The target is a GFA family protein from Alphaproteobacteria, possibly a single domain of it: MSMVSGGCLCGRIRYTATAAPAFTGICHCRDCQRATGSAFGTVVAFPREAVTILGDLRHYQGAGDSGRSITRGFCPNCGSSLTVEVTTTPELLLLAAGTLDDPAVVHPTAEIFCDSAQPWVQLRGERRRFPRQATRR

The starting design is a 69-residue minibinder: MSDEEFLERGREFYRAYREYRKRNGGSPSALDDFFAKMEMSPEMRRAFYIYAWLASAEGLDDDDDLDDN

Here is the predicted structure of the unmutated complex.
Amino acid sequence: MSMVSGGCLCGRIRYTATAAPAFTGICHCRDCQRATGSAFGTVVAFPREAVTILGDLRHYQGAGDSGRSITRGFCPNCGSSLTVEVTTTPELLLLAAGTLDDPAVVHPTAEIFCDSAQPWVQLRGERRRFPRQATRR
Amino acid sequence: MSDEEFLERGREFYRAYREYRKRNGGSPSALDDFFAKMEMSPEMRRAFYIYAWLASAEGLDDDDDLDDN
Repeated sequence: MSMVSGGCLCGRIRYTATAAPAFTGICHCRDCQRATGSAFGTVVAFPREAVTILGDLRHYQGAGDSGRSITRGFCPNCGSSLTVEVTTTPELLLLAAGTLDDPAVVHPTAEIFCDSAQPWVQLRGERRRFPRQATRR
Repeated sequence: MSDEEFLERGREFYRAYREYRKRNGGSPSALDDFFAKMEMSPEMRRAFYIYAWLASAEGLDDDDDLDDN
């Protein structure tokens, strides 16, 4: 059983997770790009009850009126993006891979919203890649 | 299996889980109970999770407010 830990840039928020990840993935959507300030977001999903968070985690909820809300947790002091919660699987807490103390445990198995990926991004390794379903961009 | 089949299998299981959850409530163990009852392999659990994640981010039609019975 591996245990992972992580936290924000300034150290005010820390977390531990004591279970195996449910999944690890890369999201190329524009919201993930904006929320992380990067070319894509990378998350490691854990059972919510396996994650303990210490510190003043603040939350931002986007598009919550439709019932398909995404809630993003961040450190209000340093701005680090730490968590993502999605209403489709409320049993999970997604941790931002870049906030792990040992990023070597991150092994993404899928990429989503690949049609939104920046053209200058090339990622090594083989993964399932999903463009965008039959919905609009 | 292909990526397309993988995602479609995830969609099928996710839809079944939504029905299961509506009938049985949103207890903390509901998802684990569902996975056990459906005897889902680790690969199918990943398909379920990837589909659910994609649906939450993209706003897929089959997850519309019209289908929240």

The site is a largely hydrophobic strand surface, including target F23, V43, L94 and I112, bordered by polar residues such as R68, T88 and R128. Binder helix 3 lies across it, while helix 1 reaches target T88, R128 and F130. All structures and outcomes here are computed, not measured.

What do Y14T in helix 1 and W53L in helix 3 do? They rank lower, so the starting design stays. Binder W53 touches target F23, G25, I26, C27, V43, L94 and I112, whereas leucine reaches only F23. Threonine loses the tyrosine's hydrogen bond to the target T88 backbone. Either loss could be responsible.

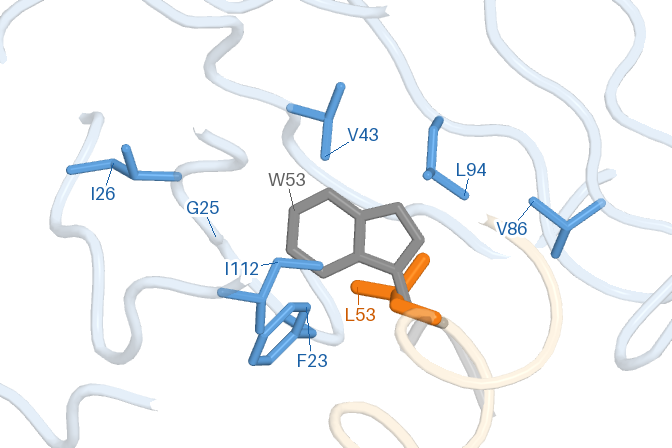
W53L near target F23, V43 and I112, with the old side chain gray, the new one orange and target residues blue. Throughout, dashed lines are the polar contacts of just the one model drawn; the description keeps to bonds found in a majority of the models.

How do Y51W and S56A, both in helix 3, fare? They are predicted to be advantageous and are carried forward. Binder position 51 makes no steady contact before or after. Binder A56 stays against target V86, leaves T88 and gains a backbone hydrogen bond to S69. Removing a hydroxyl beside valine may help, though neither mutation is tested alone.

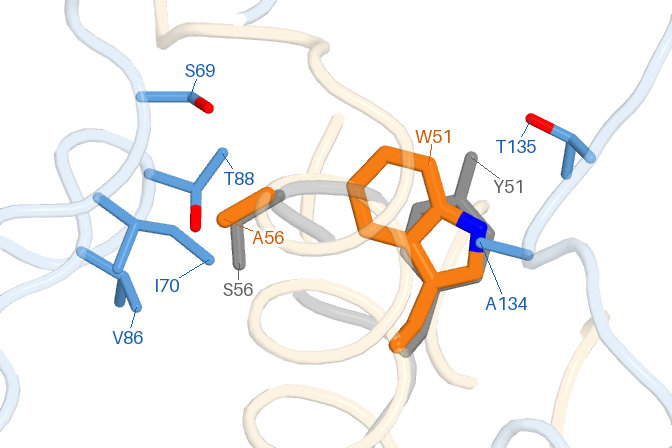
S56A and Y51W with target S69, V86, T88 and A134.

What about W53Y with D68Q in the binder's tail? Predicted affinity falls sharply, and both are dropped. Tyrosine touches only target V86 and I112, probably covering the hydrophobic patch less well with its smaller, hydroxyl-bearing ring. Neither residue at binder position 68 has a lasting partner.

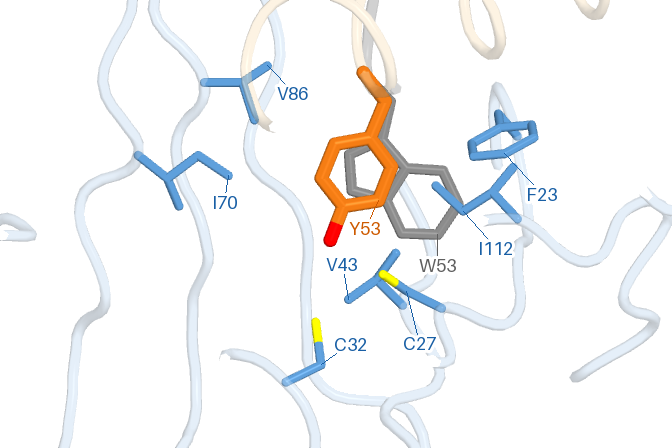
W53Y with target F23, V43, V86 and I112.

What follows from L54M in helix 3, with A57H and D64L in the loop beyond? The calculation favors the set, which joins the best design so far. Methionine trades target F113 for F130 while keeping I112. Histidine reaches beyond alanine's partner, target F113, to C27, C29 and I70, plausibly filling unused space. Binder position 64, previously free, only grazes target T88.

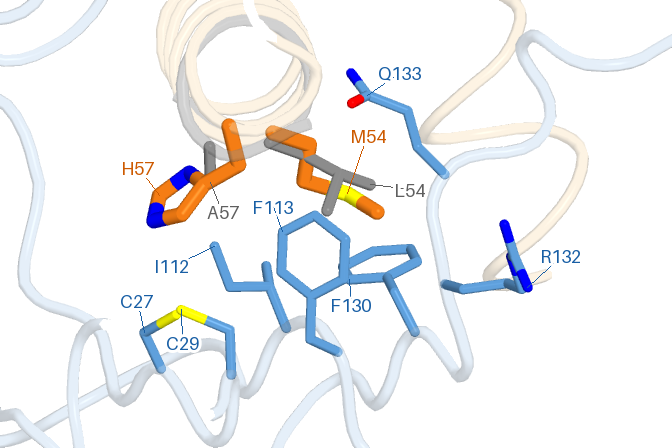
L54M and A57H with target C27, C29, F113 and F130.

How does D3Y in helix 1 fare with L66E in the tail? The pair is strongly disfavored by the calculation and discarded. Binder D3 forms a salt bridge with target R128 and a hydrogen bond to the R129 backbone. Uncharged tyrosine loses both, resting on target F130 and P131, and neighboring binder residues lose contacts too. Binder position 66 remains unengaged.

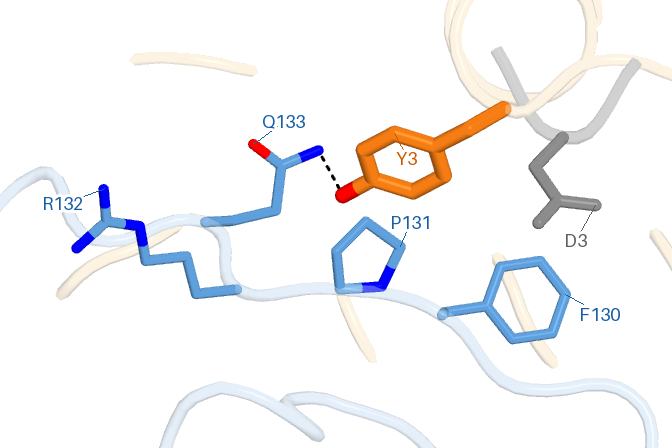
D3Y beside target F130 and P131, with the old binder laid onto the new pose.

What happens with W53F and D68Y? The design ranks far lower and is set aside. Phenylalanine keeps tryptophan's partners except target I26, and binder position 68 still has none. However, the binder shifts and its N-terminus loses hydrogen bonds to target R128 and R129. The larger indole may help position the whole binder.

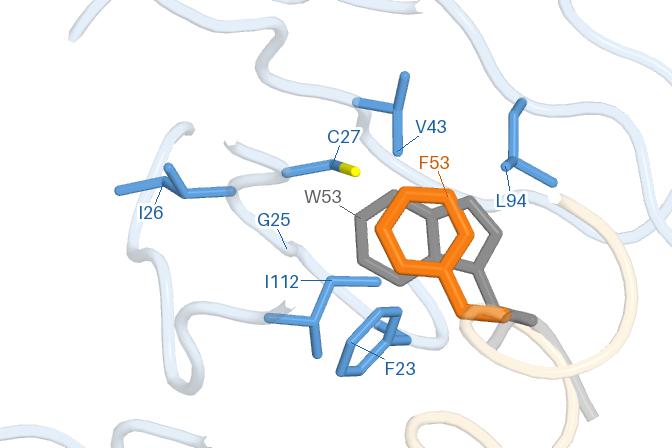
W53F with target F23, I26, V43 and I112.

What comes of M54I and the loop mutation L60F? They are predicted to be tolerated, ranking about the same, and are not adopted. Isoleucine keeps target I112 and F130 and exchanges R132 and Q133 for F113, preserving hydrophobic contact. Phenylalanine settles on target T88, which leucine only brushes.

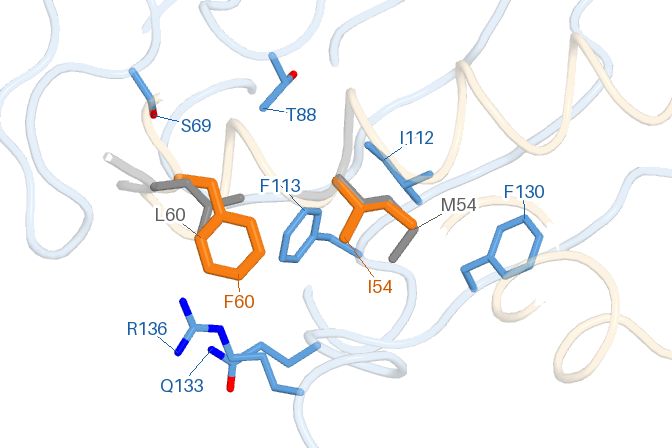
M54I and L60F with target T88, I112, F113 and F130.

And if L60F comes with A52S in helix 3? This pair ranks higher and is kept. Serine retains alanine's backbone hydrogen bond to target T88. Binder F60 now lies against target F113 and bonds through its backbone to R68. Binder A55 also bonds to that arginine, and the tail engages target S66. Since L60F brings no gain alongside M54I, its effect may depend on its companion.

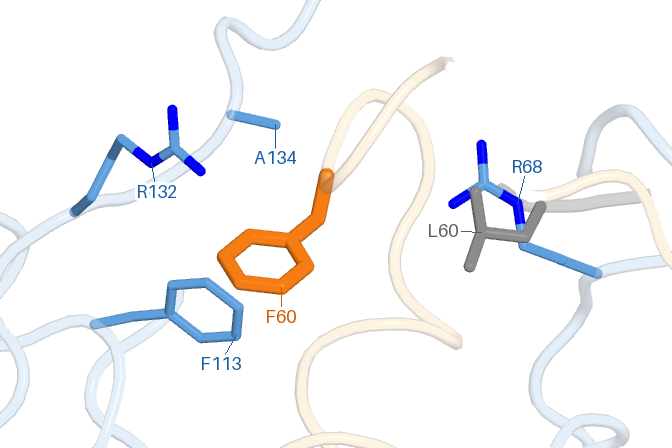
L60F near target R68 and F113, with the old binder laid onto the new pose.

What do D3N and R11L in helix 1 do with R46F in helix 3? Predicted affinity falls, so none is retained. Asparagine hydrogen-bonds to target R128 and R129 but cannot form the salt bridge. Phenylalanine gains packing against target T109 and A110, where arginine makes little contact, while binder I50 loses target F23. Binder position 11 has no steady partner either way.

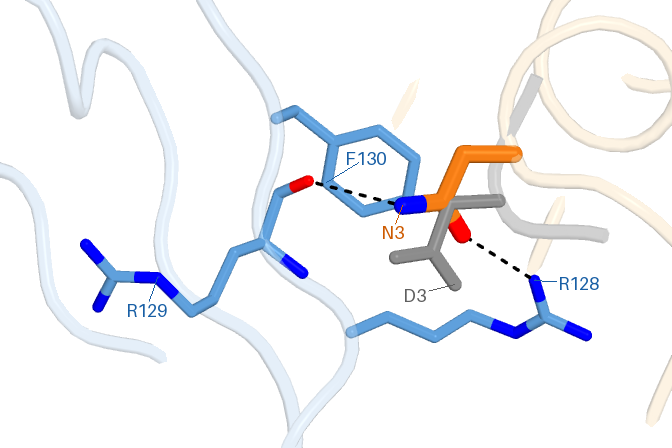
D3N with target R128, R129 and F130.

What is the effect of M1G at the N-terminus with G59Y and F60V in the loop? The design ranks lower and is not kept. Binder position 1 loses its backbone hydrogen bond to target R128. Tyrosine reaches target C29 and F113, whereas glycine only skims D65 and R68. Valine keeps phenylalanine's partners and adds target A134. The binder also loses contacts from D61 to target R68 and from D65 to target S66, perhaps because replacing glycine restricts the loop's shape.

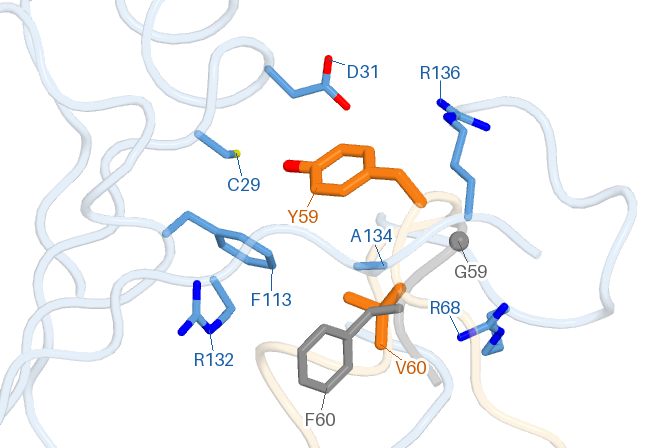
F60V and G59Y with target C29, R68, F113 and A134.

How does R46F fare with D32R in helix 2? The calculation disfavors them, and they are dropped. Arginine turns a like-charge encounter with target E49 into a salt bridge, and phenylalanine again meets T109 and A110. Yet binder D3 loses its bond to target R129, and binder I50 leaves target F23, losses that may outweigh the gains.

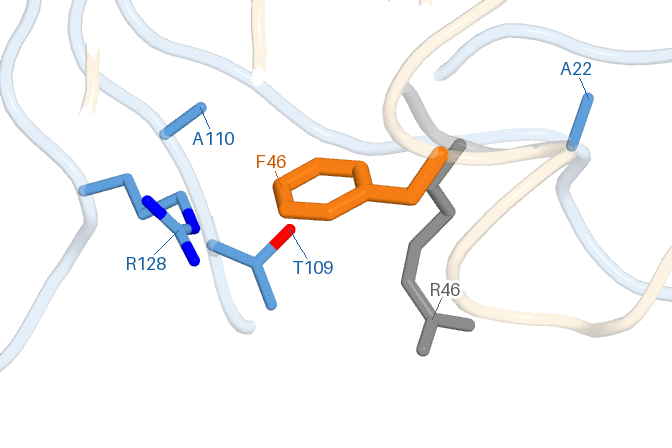
R46F with target A22, T109, A110 and R128.

What about R46F with just R11L? Predicted affinity falls steeply, and the best design so far stands. Phenylalanine lies against target F23, T109 and A110, while leucine finds no partner. Binder D3 and Y14 lose their hydrogen bonds to the backbone of target R129 and T88, respectively, suggesting that helix 1 sits less well despite the added packing.

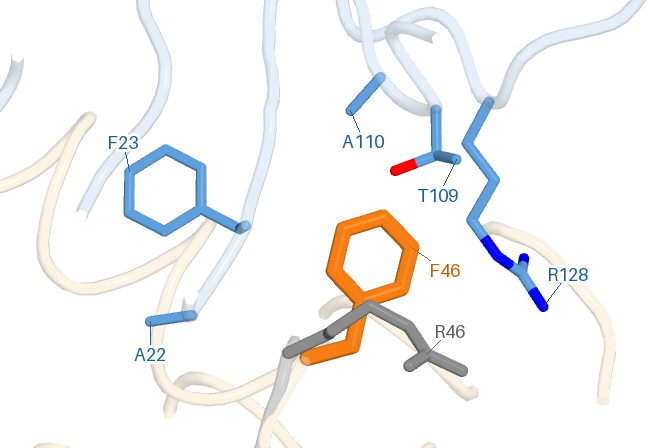
R46F with target F23, T109 and A110.

What happens with I50V and M54V in helix 3 and L66F in the tail? They are predicted to be very damaging and are discarded. The shorter binder V50 keeps target F130 but loses F23 and A110. Binder V54 keeps target I112 and F113 but swaps F130 for Q133 and A134. Binder L66, by now bonded to the target S66 backbone and nestled against G67, R68, T87 and T88, loses all of this as phenylalanine. Both thinner helix packing and a loosened tail could contribute.

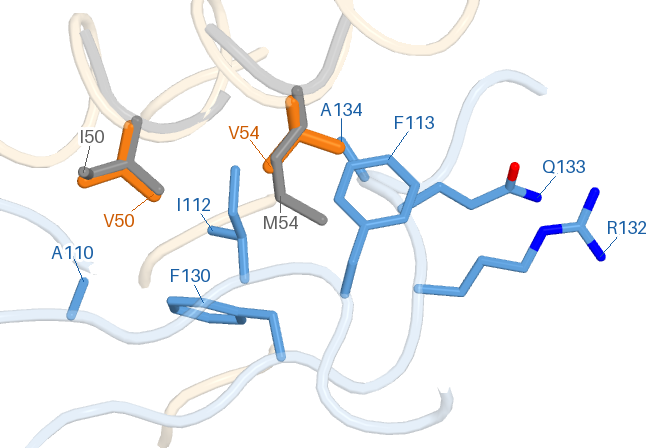
M54V and I50V with target A110, I112, F113 and F130.

How do R11L and E12Q in helix 1 compare with the best design so far? They rank lower and are left out. Neither position has a steady target contact before or after, so direct contacts do not explain the result. Binder D3 and Y14 again lose hydrogen bonds to the target backbone, which may reflect an indirect effect on the helix.

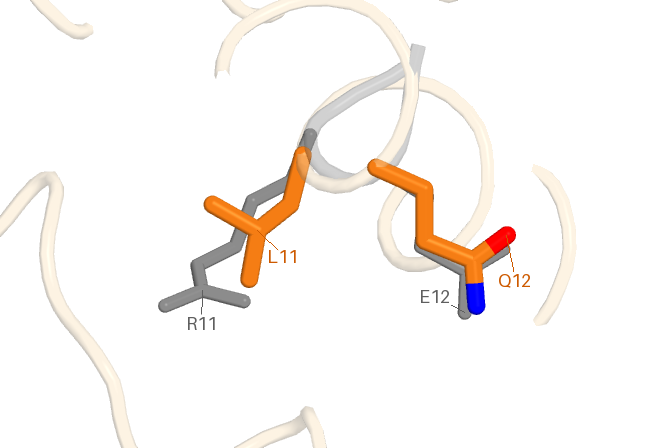
R11L and E12Q, with no target residue close enough to be drawn.

What do D3N and R11L do as a pair? The calculation disfavors them, and neither is adopted. Asparagine again replaces the salt bridge to target R128 with a hydrogen bond, while keeping R129 and F130. The binder's tail also loses contacts with target S66 and R68. The missing negative charge is a plausible cause, but every design containing R11L so far also ranks lower.

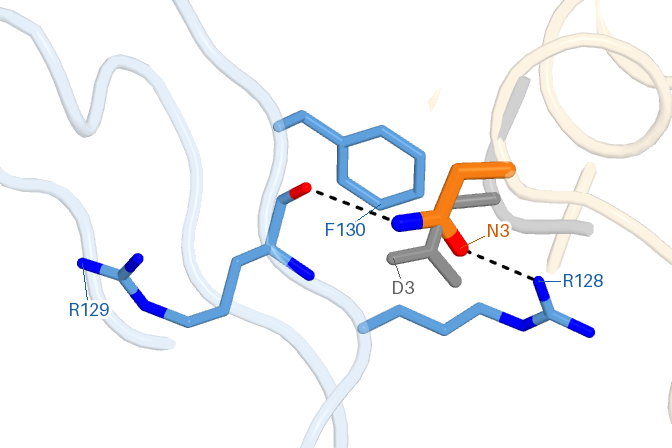
D3N beside target R128, R129 and F130.

And R11L with D32R? Predicted affinity falls, and both are set aside. Binder R32 again forms a salt bridge with target E49, and binder L11 stays unengaged. Binder D3, Y14 and D61 lose hydrogen bonds to target R129, T88 and R68, respectively. The new charge pair apparently does not compensate, although its own effect is not isolated.

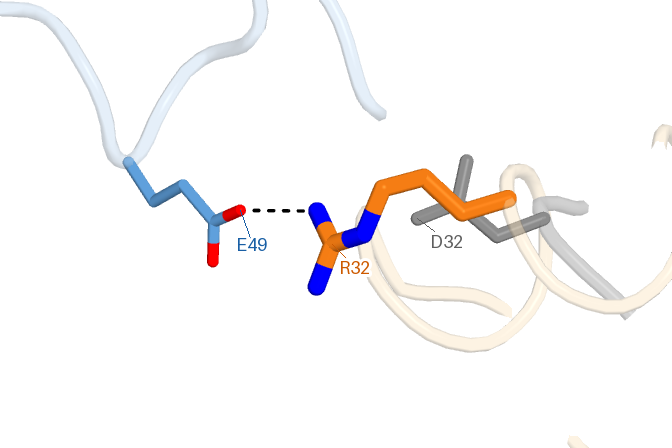
D32R with target E49.

What follows from F6I in helix 1 and G59S in the loop? The design ranks far lower and is dropped. Isoleucine still touches target R128 and F130, and serine gains a backbone hydrogen bond to R132. However, binder D3 loses its packing against target R128 and its bond to R129, and binder E43 loses its salt bridge to target R128. The aromatic ring may help hold that arginine in place, though losing the flexible glycine could also matter.

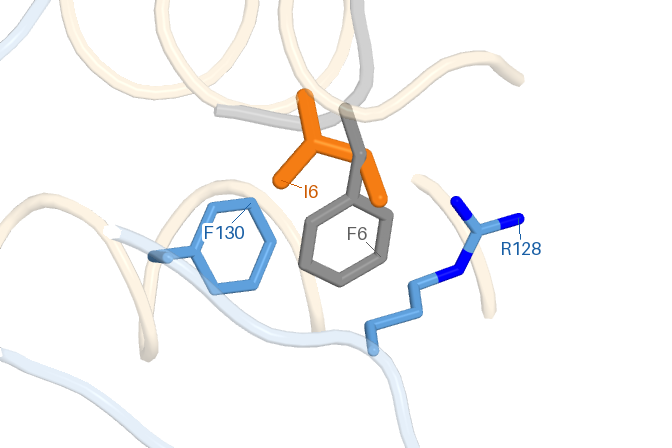
F6I with target R128 and F130.

The best design overall carries Y51W, A52S, L54M, S56A, A57H, L60F and D64L. It ranks far higher than the start, and its interface is predicted with confidence. Its sequence is: MSDEEFLERGREFYRAYREYRKRNGGSPSALDDFFAKMEMSPEMRRAFYIWSWMAAHEGFDDDLDLDDN

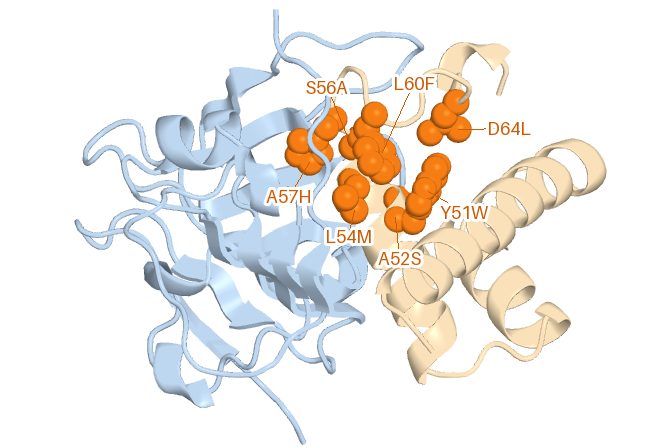
The whole final complex, with the target pale blue, the binder pale orange and the side chains that differ from the start as orange spheres.

The predictions favor a binder whose helix 3 covers the hydrophobic strands, with tryptophan at position 53 at the center. Around it they favor isoleucine at 50, a sizeable hydrophobic side chain such as methionine at 54, a small one at 56 and histidine at 57. Beyond the helix, the favored design sets binder F60 against target F113, keeps G59 and L66, and makes backbone hydrogen bonds to target S66 and R68. In helix 1, it has an acidic side chain at position 3 and an aromatic ring at 6 to meet target R128 and F130, with tyrosine at 14 bonding to target T88.

The predictions disfavor designs that shrink binder W53, remove the charge of D3 or trim positions 50 and 54 to valine, as well as every tested combination containing R11L, D32R or R46F. Because the mutations come in groups, each single-position preference is an inference. The recurring pattern is that added peripheral contacts do not raise predicted affinity when the central packing or the polar network around target R128 is eroded.